# Mutating a minibinder against signal peptidase I

The binder covered a surface of Marinilabiliaceae signal peptidase I made up of one face of a helix near the start of the chain, the strand that follows it, and neighbouring strands and loops.

Target sequence: MTRELNQYHQLMGQMLDDGKTVQVTLHGMSMFPILFPGDSVHICRTTFEQIKPGQVVVFERAGQWIAHRLMVKDEAHRYLITRGDGLPRNDAPIPFQQVKGIVTKVVKSRSPLARSINTFFDRWMVWLAPVTGRLFWYAGRAAVWGLRGLKGLMC

Starting binder, 64 residues: MEKFENNRQIIYFEDGEVMDAYFDPDQADDPKIFPVYDIETGQYKRIAIADIKLLVILEPKGVN

Modelled complex:
């Protein structure tokens, strides 16, 4: 049921619009291995002027909130191009109006690489994304496939 | 009772107080008011968003 999810998104949006911090749990493998599913982060609102490539942005697409890394900021058209760290390709461009905030702090994470967020390593993730994105995608697929194989052997 | 099971949140206020509550979506009719059921007192309350410093959503959905 999406009614409960939409109410949470409205609540999170209201809090962020008022300049408050929201703590959420991340899902999915799109930021693997930098952020794992189950990791907790703080989100705060930002402005187009303040947002910078390398930051992890939270944006709305198709009724979902997504946390991906900002790759390109198009000053002339005020569009952003984002990418999941564990994905092989950039996302479709978004207007800044779809951005809800940025990840300001990793509160709890099982990933040893989560500490790299909001450090000078952010620019490495942007610059190397064509290589690292494909590598992390295949590593994530291998990890999931290996777990499925182990379950099969343990039967 | 199950309508509250997945709505649990921890609210940290600007004055340093902390509340463990359930978000009450049926009363969410004002963008500046956060309606909750306070677990400790058993009372329904309407919290001004301005009074909140940090909202912890314990079982959030839809952030990927």
């Amino acid at each position: 049921m999406t009614r409960e999810l939409n109410q949470y998104h409205q609540l999170m949006g209201q809090m962020l619009d008022d300049g408050k911090t929201v703590q959420v749990t991340l899902h999915g493998m799109s930021m693997f291995p930098i952020l794992f599913p189950g990791d907790s982060v703080h989100i705060c609102r930002t402005t187009f002027e303040q947002i910078k490539p390398g930051q992890v942005v939270v944006f709305e697409r198709a009724g979902q909130w997504i946390a991906h890394r900002l790759m390109v900021k198009d000053e002339a058209h005020r569009y952003l191009i984002t990418r999941g760290d564990g994905l092989p390709r950039n996302d479709a461009p978004i207007p800044f109006q779809q951005v809800k905030g940025i990840v300001t702090k990793v509160v709890k994470s099982r990933s040893p690489l989560a500490r790299s967020i909001n450090t000078f390593f952010d620019r490495w993730m942007v610059w190397l994304a064509p290589v690292t994105g494909r590598l992390f995608w295949y590593a994530g697929r291998a990890a999931v496939w290996g777990l499925r194989g182990l379950k099969g052997l343990m039967c | 009772m199950e309508k509250f099971e997945n709505n649990r949140q921890i609210i940290y206020f600007e004055d340093g107080e902390v509340m463990d509550a359930y978000f009450d979506p049926d009363q969410a009719d004002d963008p500046k008011i956060f309606p909750v059921y306070d677990i400790e007192t058993g009372q329904y309350k309407r919290i001004a968003i301005a009074d909140i410093k940090l909202l912890v959503i314990l079982e959030p959905k839809g952030v990927n």

Every structure and every effect on binding described here was computed rather than measured. Mutations always refer to the binder, and each round was compared with the baseline, the best design up to that point.

## Round 1

The prediction for p.Leu55Phe, in short, was worse binding. Binder Leu55 had rested against target Leu11 and Met15 while its backbone paired with the target strand at Thr21 and Gln23. The variant could not be placed reliably, perhaps because a ring was too bulky between helix and strand.

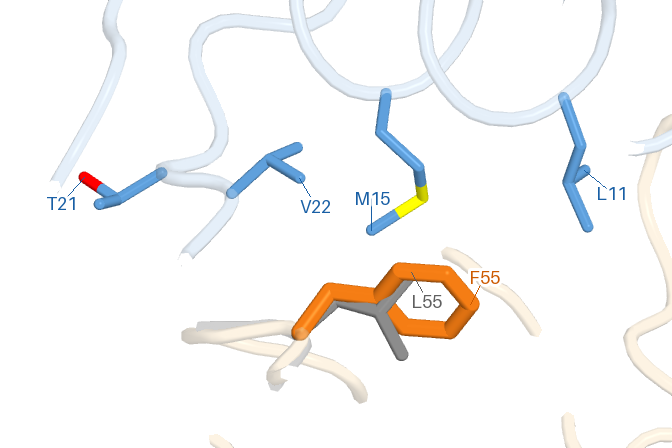
Close-up of p.Leu55Phe with target Leu11, Met15, Thr21 and Val22, showing the old side chain in gray, the new in orange and target residues in blue. Throughout, dashed lines are the polar contacts of just the one model drawn; some don't hold up in repeat predictions, and the text doesn't count them.

## Round 2

With p.Asn6Tyr/p.Asn7Gln/p.Val56Thr, the design ranked far below the baseline in predicted binding. Both binder asparagines had hydrogen-bonded to target Tyr8, and binder Val56 had touched target Gln23. No dependable bound arrangement emerged, and the loss could not be assigned to any one mutation.

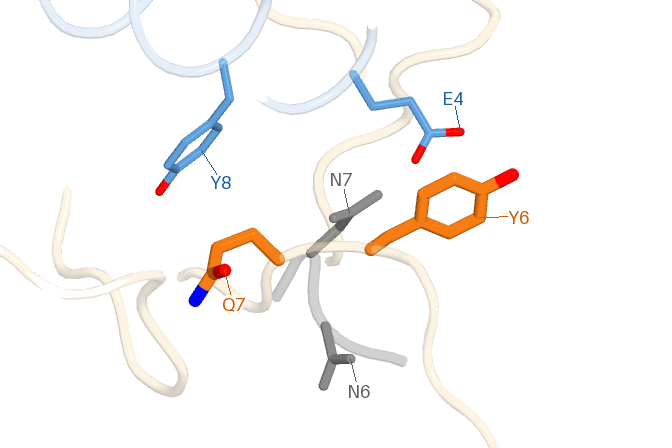
Mutations p.Asn6Tyr/p.Asn7Gln beside target Glu4 and Tyr8.

## Round 3

Given p.Asn7His, the binder was predicted to bind better, and this became the baseline. Histidine kept the asparagine's packing and a hydrogen bond with target Tyr8, and also reached target Glu4. Its polar ring probably offered the helix a broader surface. Elsewhere, binder Ile49 gained contact with target Gln14.

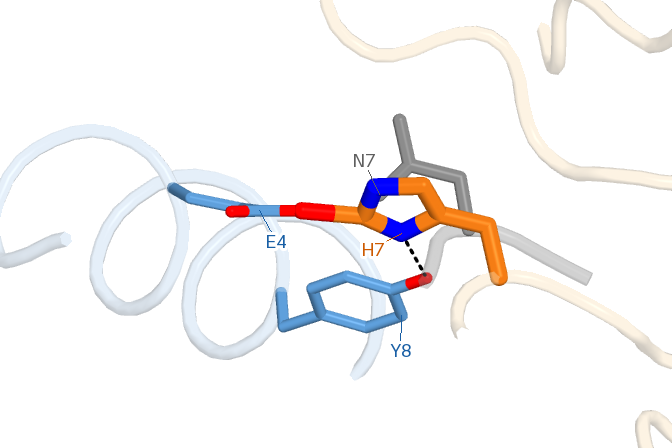
Mutation p.Asn7His beside target Glu4 and Tyr8.

## Round 4

Modelled engagement of the target by the p.Glu5Lys/p.Ile57Phe/p.Lys61Pro variant waned. Binder Phe57 added contact with target Leu11, and Pro61 with target Leu5, but the binder's tail lost contacts with target His9, Met12 and His27. Binder position 5 had no lasting contact before or after. Which mutation did the harm was unclear.

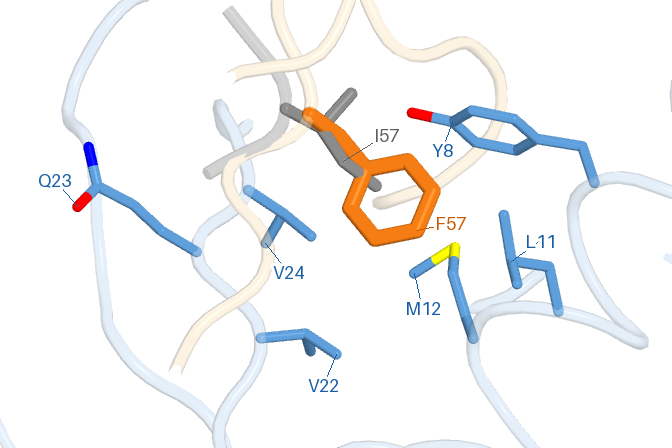
Mutation p.Ile57Phe among target Tyr8, Leu11, Met12 and Val22.

## Round 5

With p.Ala48Lys, the binder was expected to bind much less tightly. Neither side chain made steady contact with the target, so any effect was presumably indirect. Among the hydrogen bonds lost were those from binder His7 to target Tyr8 and from the binder Lys53 backbone to target Thr21.

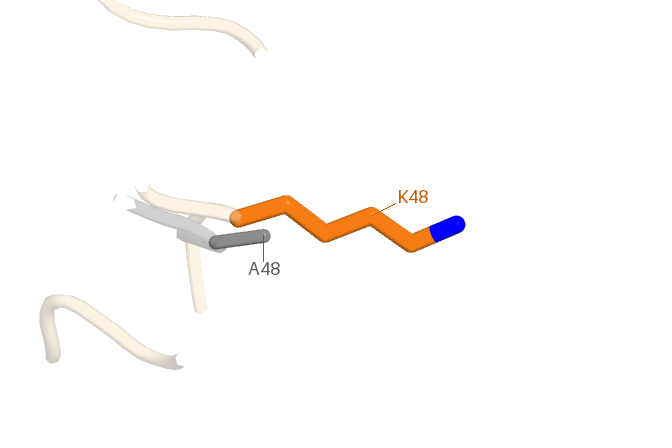
Mutation p.Ala48Lys, with no target residue near enough to draw.

## Round 6

Judged against the baseline, p.Phe34Val/p.Ile57Phe/p.Lys61Pro conferred greatly improved predicted binding, and all three were carried forward. Binder Val34 still touched target Leu11. Phe57 kept its strand pairing and added target Leu11 to its contacts with Tyr8, Met12 and Val22. Pro61 lay against target Leu5, Tyr8, His9 and Met12, where lysine had met only Tyr8.

Round 4 shared two of these mutations, so the difference lay in adding p.Phe34Val, omitting p.Glu5Lys, or both. One possibility is that the smaller Val34 made room for Phe57 around target Leu11.

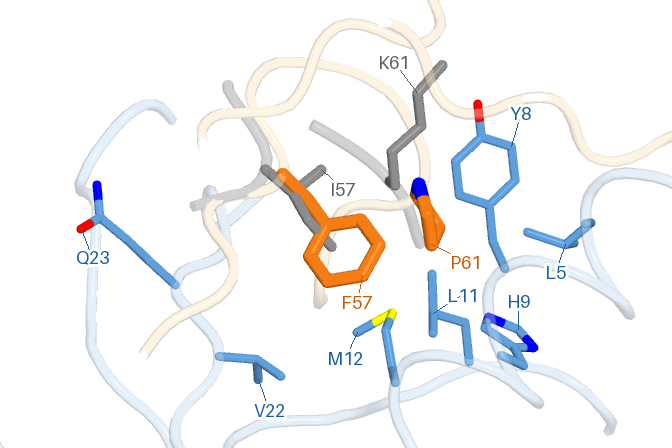
Mutations p.Ile57Phe/p.Lys61Pro with target Leu5, Tyr8, His9, Leu11, Met12 and Val22.

## Round 7

For p.Glu14Ala, the short version was no predicted change in binding, and the baseline stood. Alanine gave up the salt bridge to target Lys20, suggesting that this charge pair contributed little.

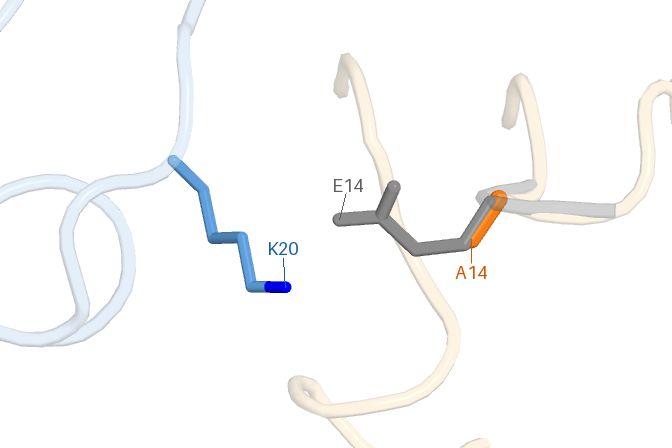
Mutation p.Glu14Ala near target Lys20.

## Round 8

With p.Lys32Phe/p.Leu54Ser/p.Val56Arg, predicted binding fell far below the baseline. Binder Phe32 could not keep the salt bridge to target Asp18. Ser54 retained target Thr21 but lost Val22 and His42, while Arg56 still touched target Gln23. Losing either the charge pair or the leucine's nonpolar cover could have been costly.

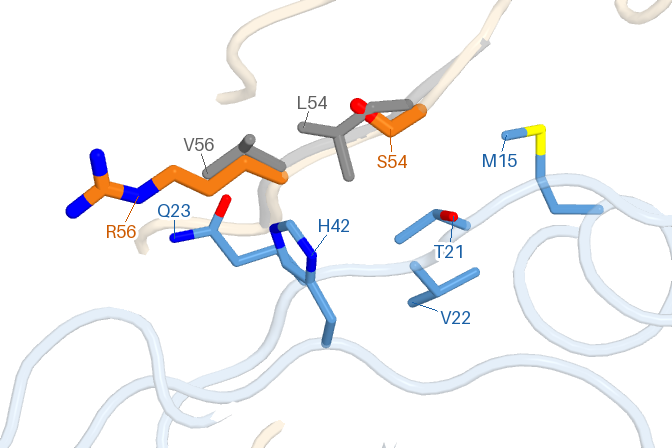
Mutations p.Leu54Ser/p.Val56Arg with target Thr21, Val22, Gln23 and His42.

## Round 9

Once given p.Glu14Trp, the binder was predicted to bind far worse. Tryptophan only grazed target Lys20, and binder Lys53 lost its backbone hydrogen bond to target Thr21. Since alanine had shed the same salt bridge harmlessly, the likelier cause was bulk disturbing the nearby strand pairing.

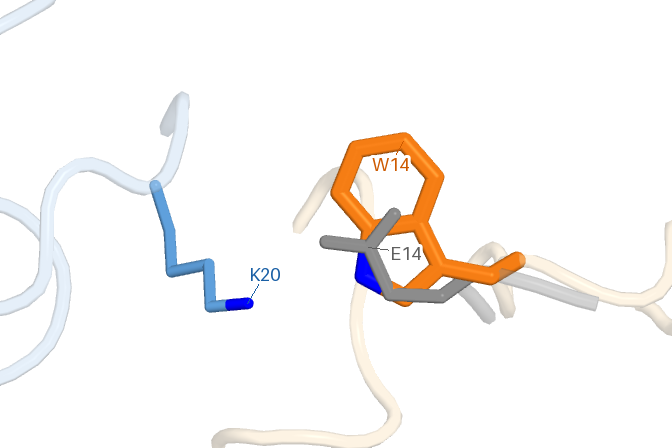
Mutation p.Glu14Trp near target Lys20.

## Round 10

Computed engagement by the p.Gln9Val/p.Pro31Asp/p.Asn64Val variant persisted about unchanged, and it was not adopted. Binder position 9 lost a marginal contact with target Leu11, and position 31 traded packing on target Gln14 for a hydrogen bond. Binder Val64 lost a hydrogen bond to target Gln64 but kept backbone bonds to target Trp65 and Ala67, which may have mattered more than its side chain.

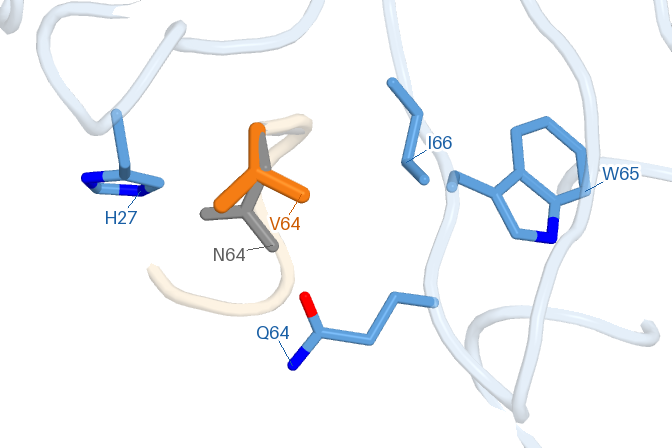
Mutation p.Asn64Val with target His27, Gln64, Trp65 and Ile66.

## Round 11

With p.Phe23Val/p.Ile52Met/p.Leu54Met, the binder was expected to bind less tightly. Binder Val23 made a backbone hydrogen bond to target Tyr8 but lost the ring's packing against Tyr8 and Leu11. Met52 preserved the isoleucine's contacts, whereas Met54 lost target Val22. Thinner hydrophobic packing was a plausible cause.

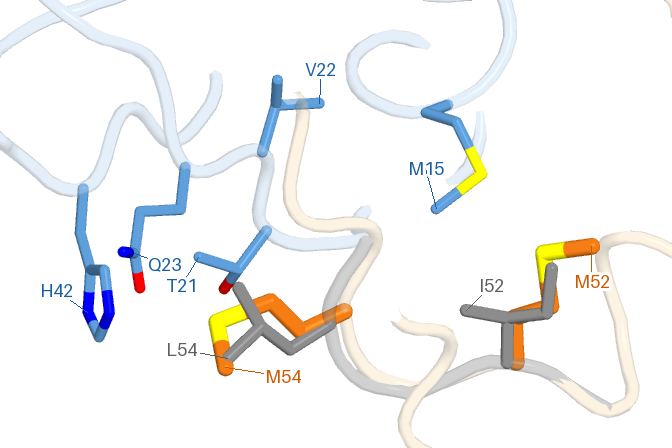
Mutations p.Ile52Met/p.Leu54Met with target Met15, Thr21, Val22 and His42.

## Round 12

Relative to the baseline, p.Lys32Leu/p.Leu55Lys/p.Phe57Ala conferred sharply diminished predicted binding, with no trustworthy placement on the target. Together the mutations removed the charge partner of target Asp18, put a charge where leucine had met target Leu11 and Met15, and deleted the ring beside target Tyr8 and Met12. Any of these could have contributed.

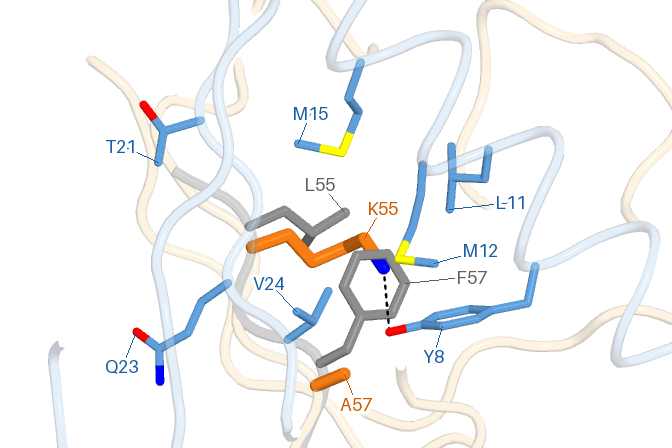
Mutations p.Leu55Lys/p.Phe57Ala with target Tyr8, Leu11, Met12 and Met15.

## Round 13

In brief, p.Glu14Ser/p.Ile52Gln/p.Lys53Arg gave far worse predicted binding. The original residues had bridged to target Lys20, packed against target Met15 and paired with target Thr21, respectively. The variant's position was too uncertain for new contacts to be read. A polar glutamine against Met15 was a reasonable suspect, though it was not tested alone.

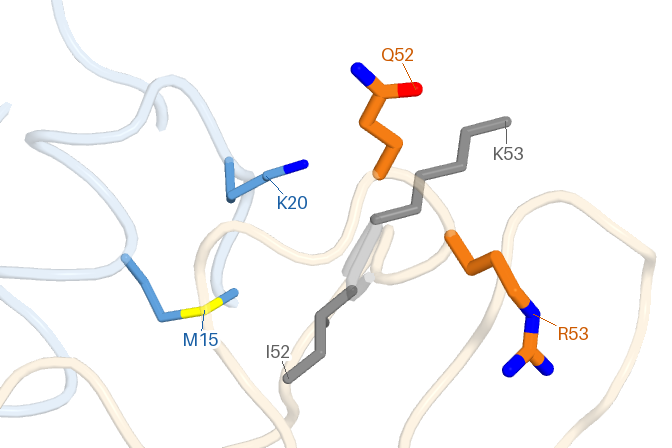
Mutations p.Ile52Gln/p.Lys53Arg, overlaid on the earlier design's pose, with target Met15 and Lys20.

## Round 14

With p.Ile52Val/p.Val56Ser/p.Phe57Val, the design ranked far beneath the baseline in computed binding. Binder Val52 kept its contacts, and Ser56 added a hydrogen bond to target Gln23. Val57 still reached target Tyr8 and Met12 but lost Leu11 and Val22. The smaller side chains probably left the hydrophobic patch underfilled.

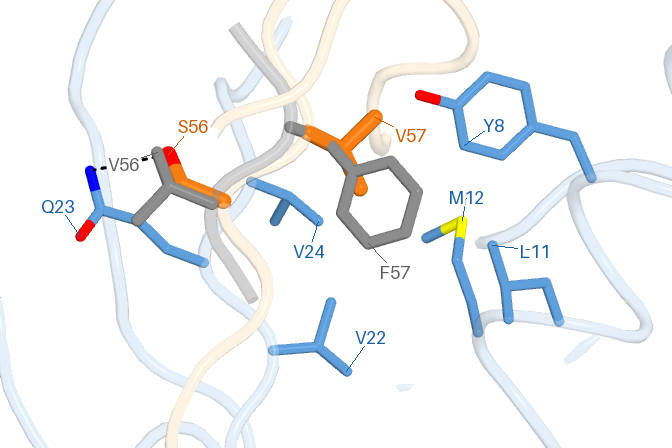
Mutations p.Val56Ser/p.Phe57Val with target Tyr8, Leu11, Met12, Val22 and Gln23.

## Round 15

Given p.His7Asn/p.Val34Leu/p.Pro61Arg, the binder was predicted to bind worse. Binder Asn7 only brushed target Tyr8, while Leu34 stayed on target Leu11. Arg61 kept target Tyr8 and formed a salt bridge with Glu4, but lost Leu5, His9 and Met12. The new charge pair apparently did not offset the reduced packing along the helix.

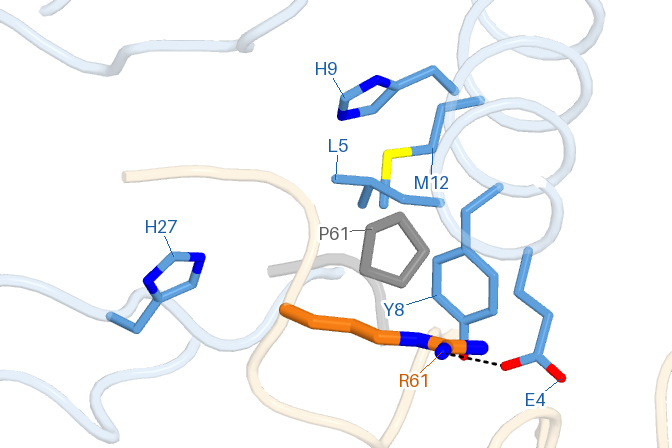
Mutation p.Pro61Arg with target Glu4, Leu5, Tyr8, His9 and Met12.

## Round 16

Predicted engagement by the p.Ala50Val variant held about steady, and the baseline was retained. Both residues hydrogen-bonded to target Lys20 through the backbone, which probably explained the tolerance.

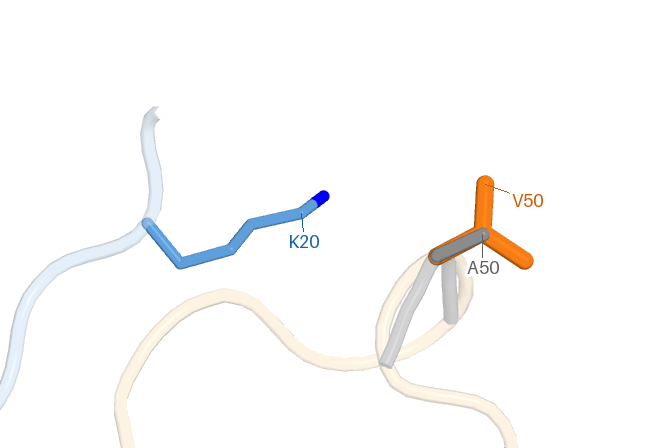
Mutation p.Ala50Val near target Lys20.

## Round 17

With p.Gln9Ile/p.Pro31Asn/p.Asp38Glu, the binder was expected to bind more tightly, and this became the baseline. Binder Asn31 replaced proline's packing on target Gln14 with a backbone hydrogen bond. Binder Asp29 and Lys32 also gained backbone bonds to Gln14, and binder Asp30 met target Gln10. Ile9 and Glu38 made no lasting target contact. A better-seated loop may explain the gain, but no mutation was isolated.

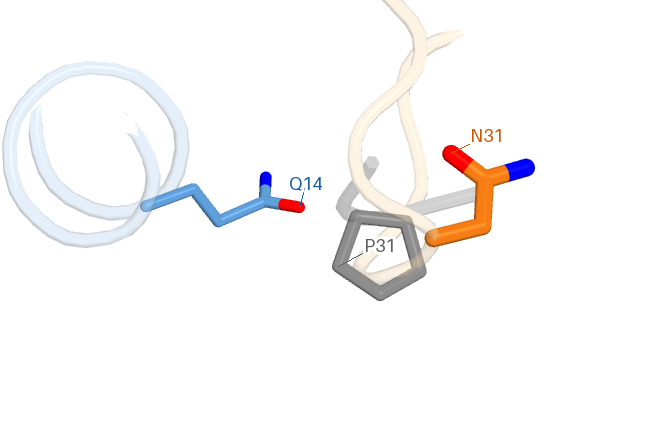
Mutation p.Pro31Asn beside target Gln14.

## Round 18

Against the baseline, p.Ile52Trp/p.Pro61Thr/p.Val63Phe conferred diminished predicted binding. Binder Trp52 kept the existing contacts, and Thr61 lost target Leu5. Phe63 reached target Met12, Ile43 and Val58 but gave up Ile66, Ala67 and a backbone bond to Thr25. The larger ring may have shifted the tail at the expense of backbone pairing.

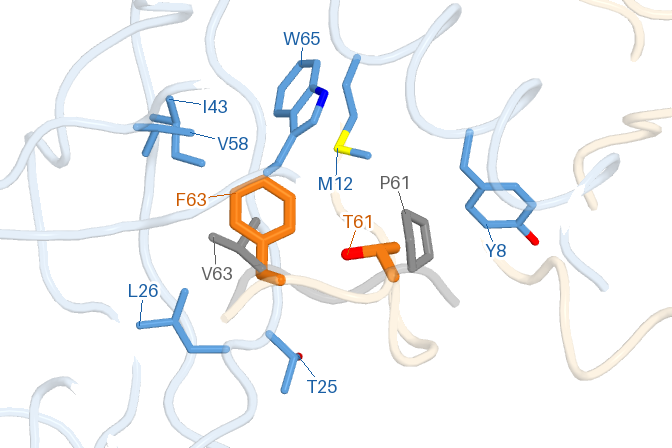
Mutations p.Pro61Thr/p.Val63Phe with target Tyr8, Met12, Thr25, Leu26, Ile43, Val58 and Trp65.

## The final design

The best design came from round 17 and far exceeded the start in predicted binding, with a confidently modelled interface. It carried p.Asn7His/p.Gln9Ile/p.Pro31Asn/p.Phe34Val/p.Asp38Glu/p.Ile57Phe/p.Lys61Pro.

Final sequence: MEKFENHRIIIYFEDGEVMDAYFDPDQADDNKIVPVYEIETGQYKRIAIADIKLLVFLEPPGVN

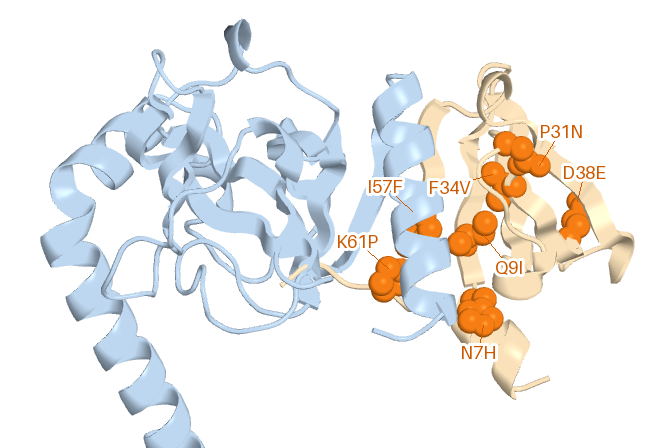
The whole final complex, with the target pale blue, the binder pale orange and side chains that differ from the start as orange spheres.

## What this target wants from a binder

The predictions favored a binder strand, residues 53 to 57, paired with target Thr21 and Gln23, with nonpolar side chains covering target Tyr8, Leu11, Met12, Met15 and Val22. On the binder, that meant Ile52, Leu54, Leu55 and aromatic Phe23, together with the combination of small Val34, aromatic Phe57 and Pro61.

Around this core they favored binder His7 against target Tyr8, a loop at 29 to 32 hydrogen-bonding to target Gln14, and Lys32 opposite target Asp18. In the tail they favored a compact Val63 and intact backbone pairing. Many of these preferences rested on grouped mutations.

Alanine at binder position 14 and valine at 50 were tolerated. The predictions disfavored phenylalanine at 55, tryptophan at 14 and lysine at 48, as well as combinations that made the hydrophobic core contacts smaller or more polar.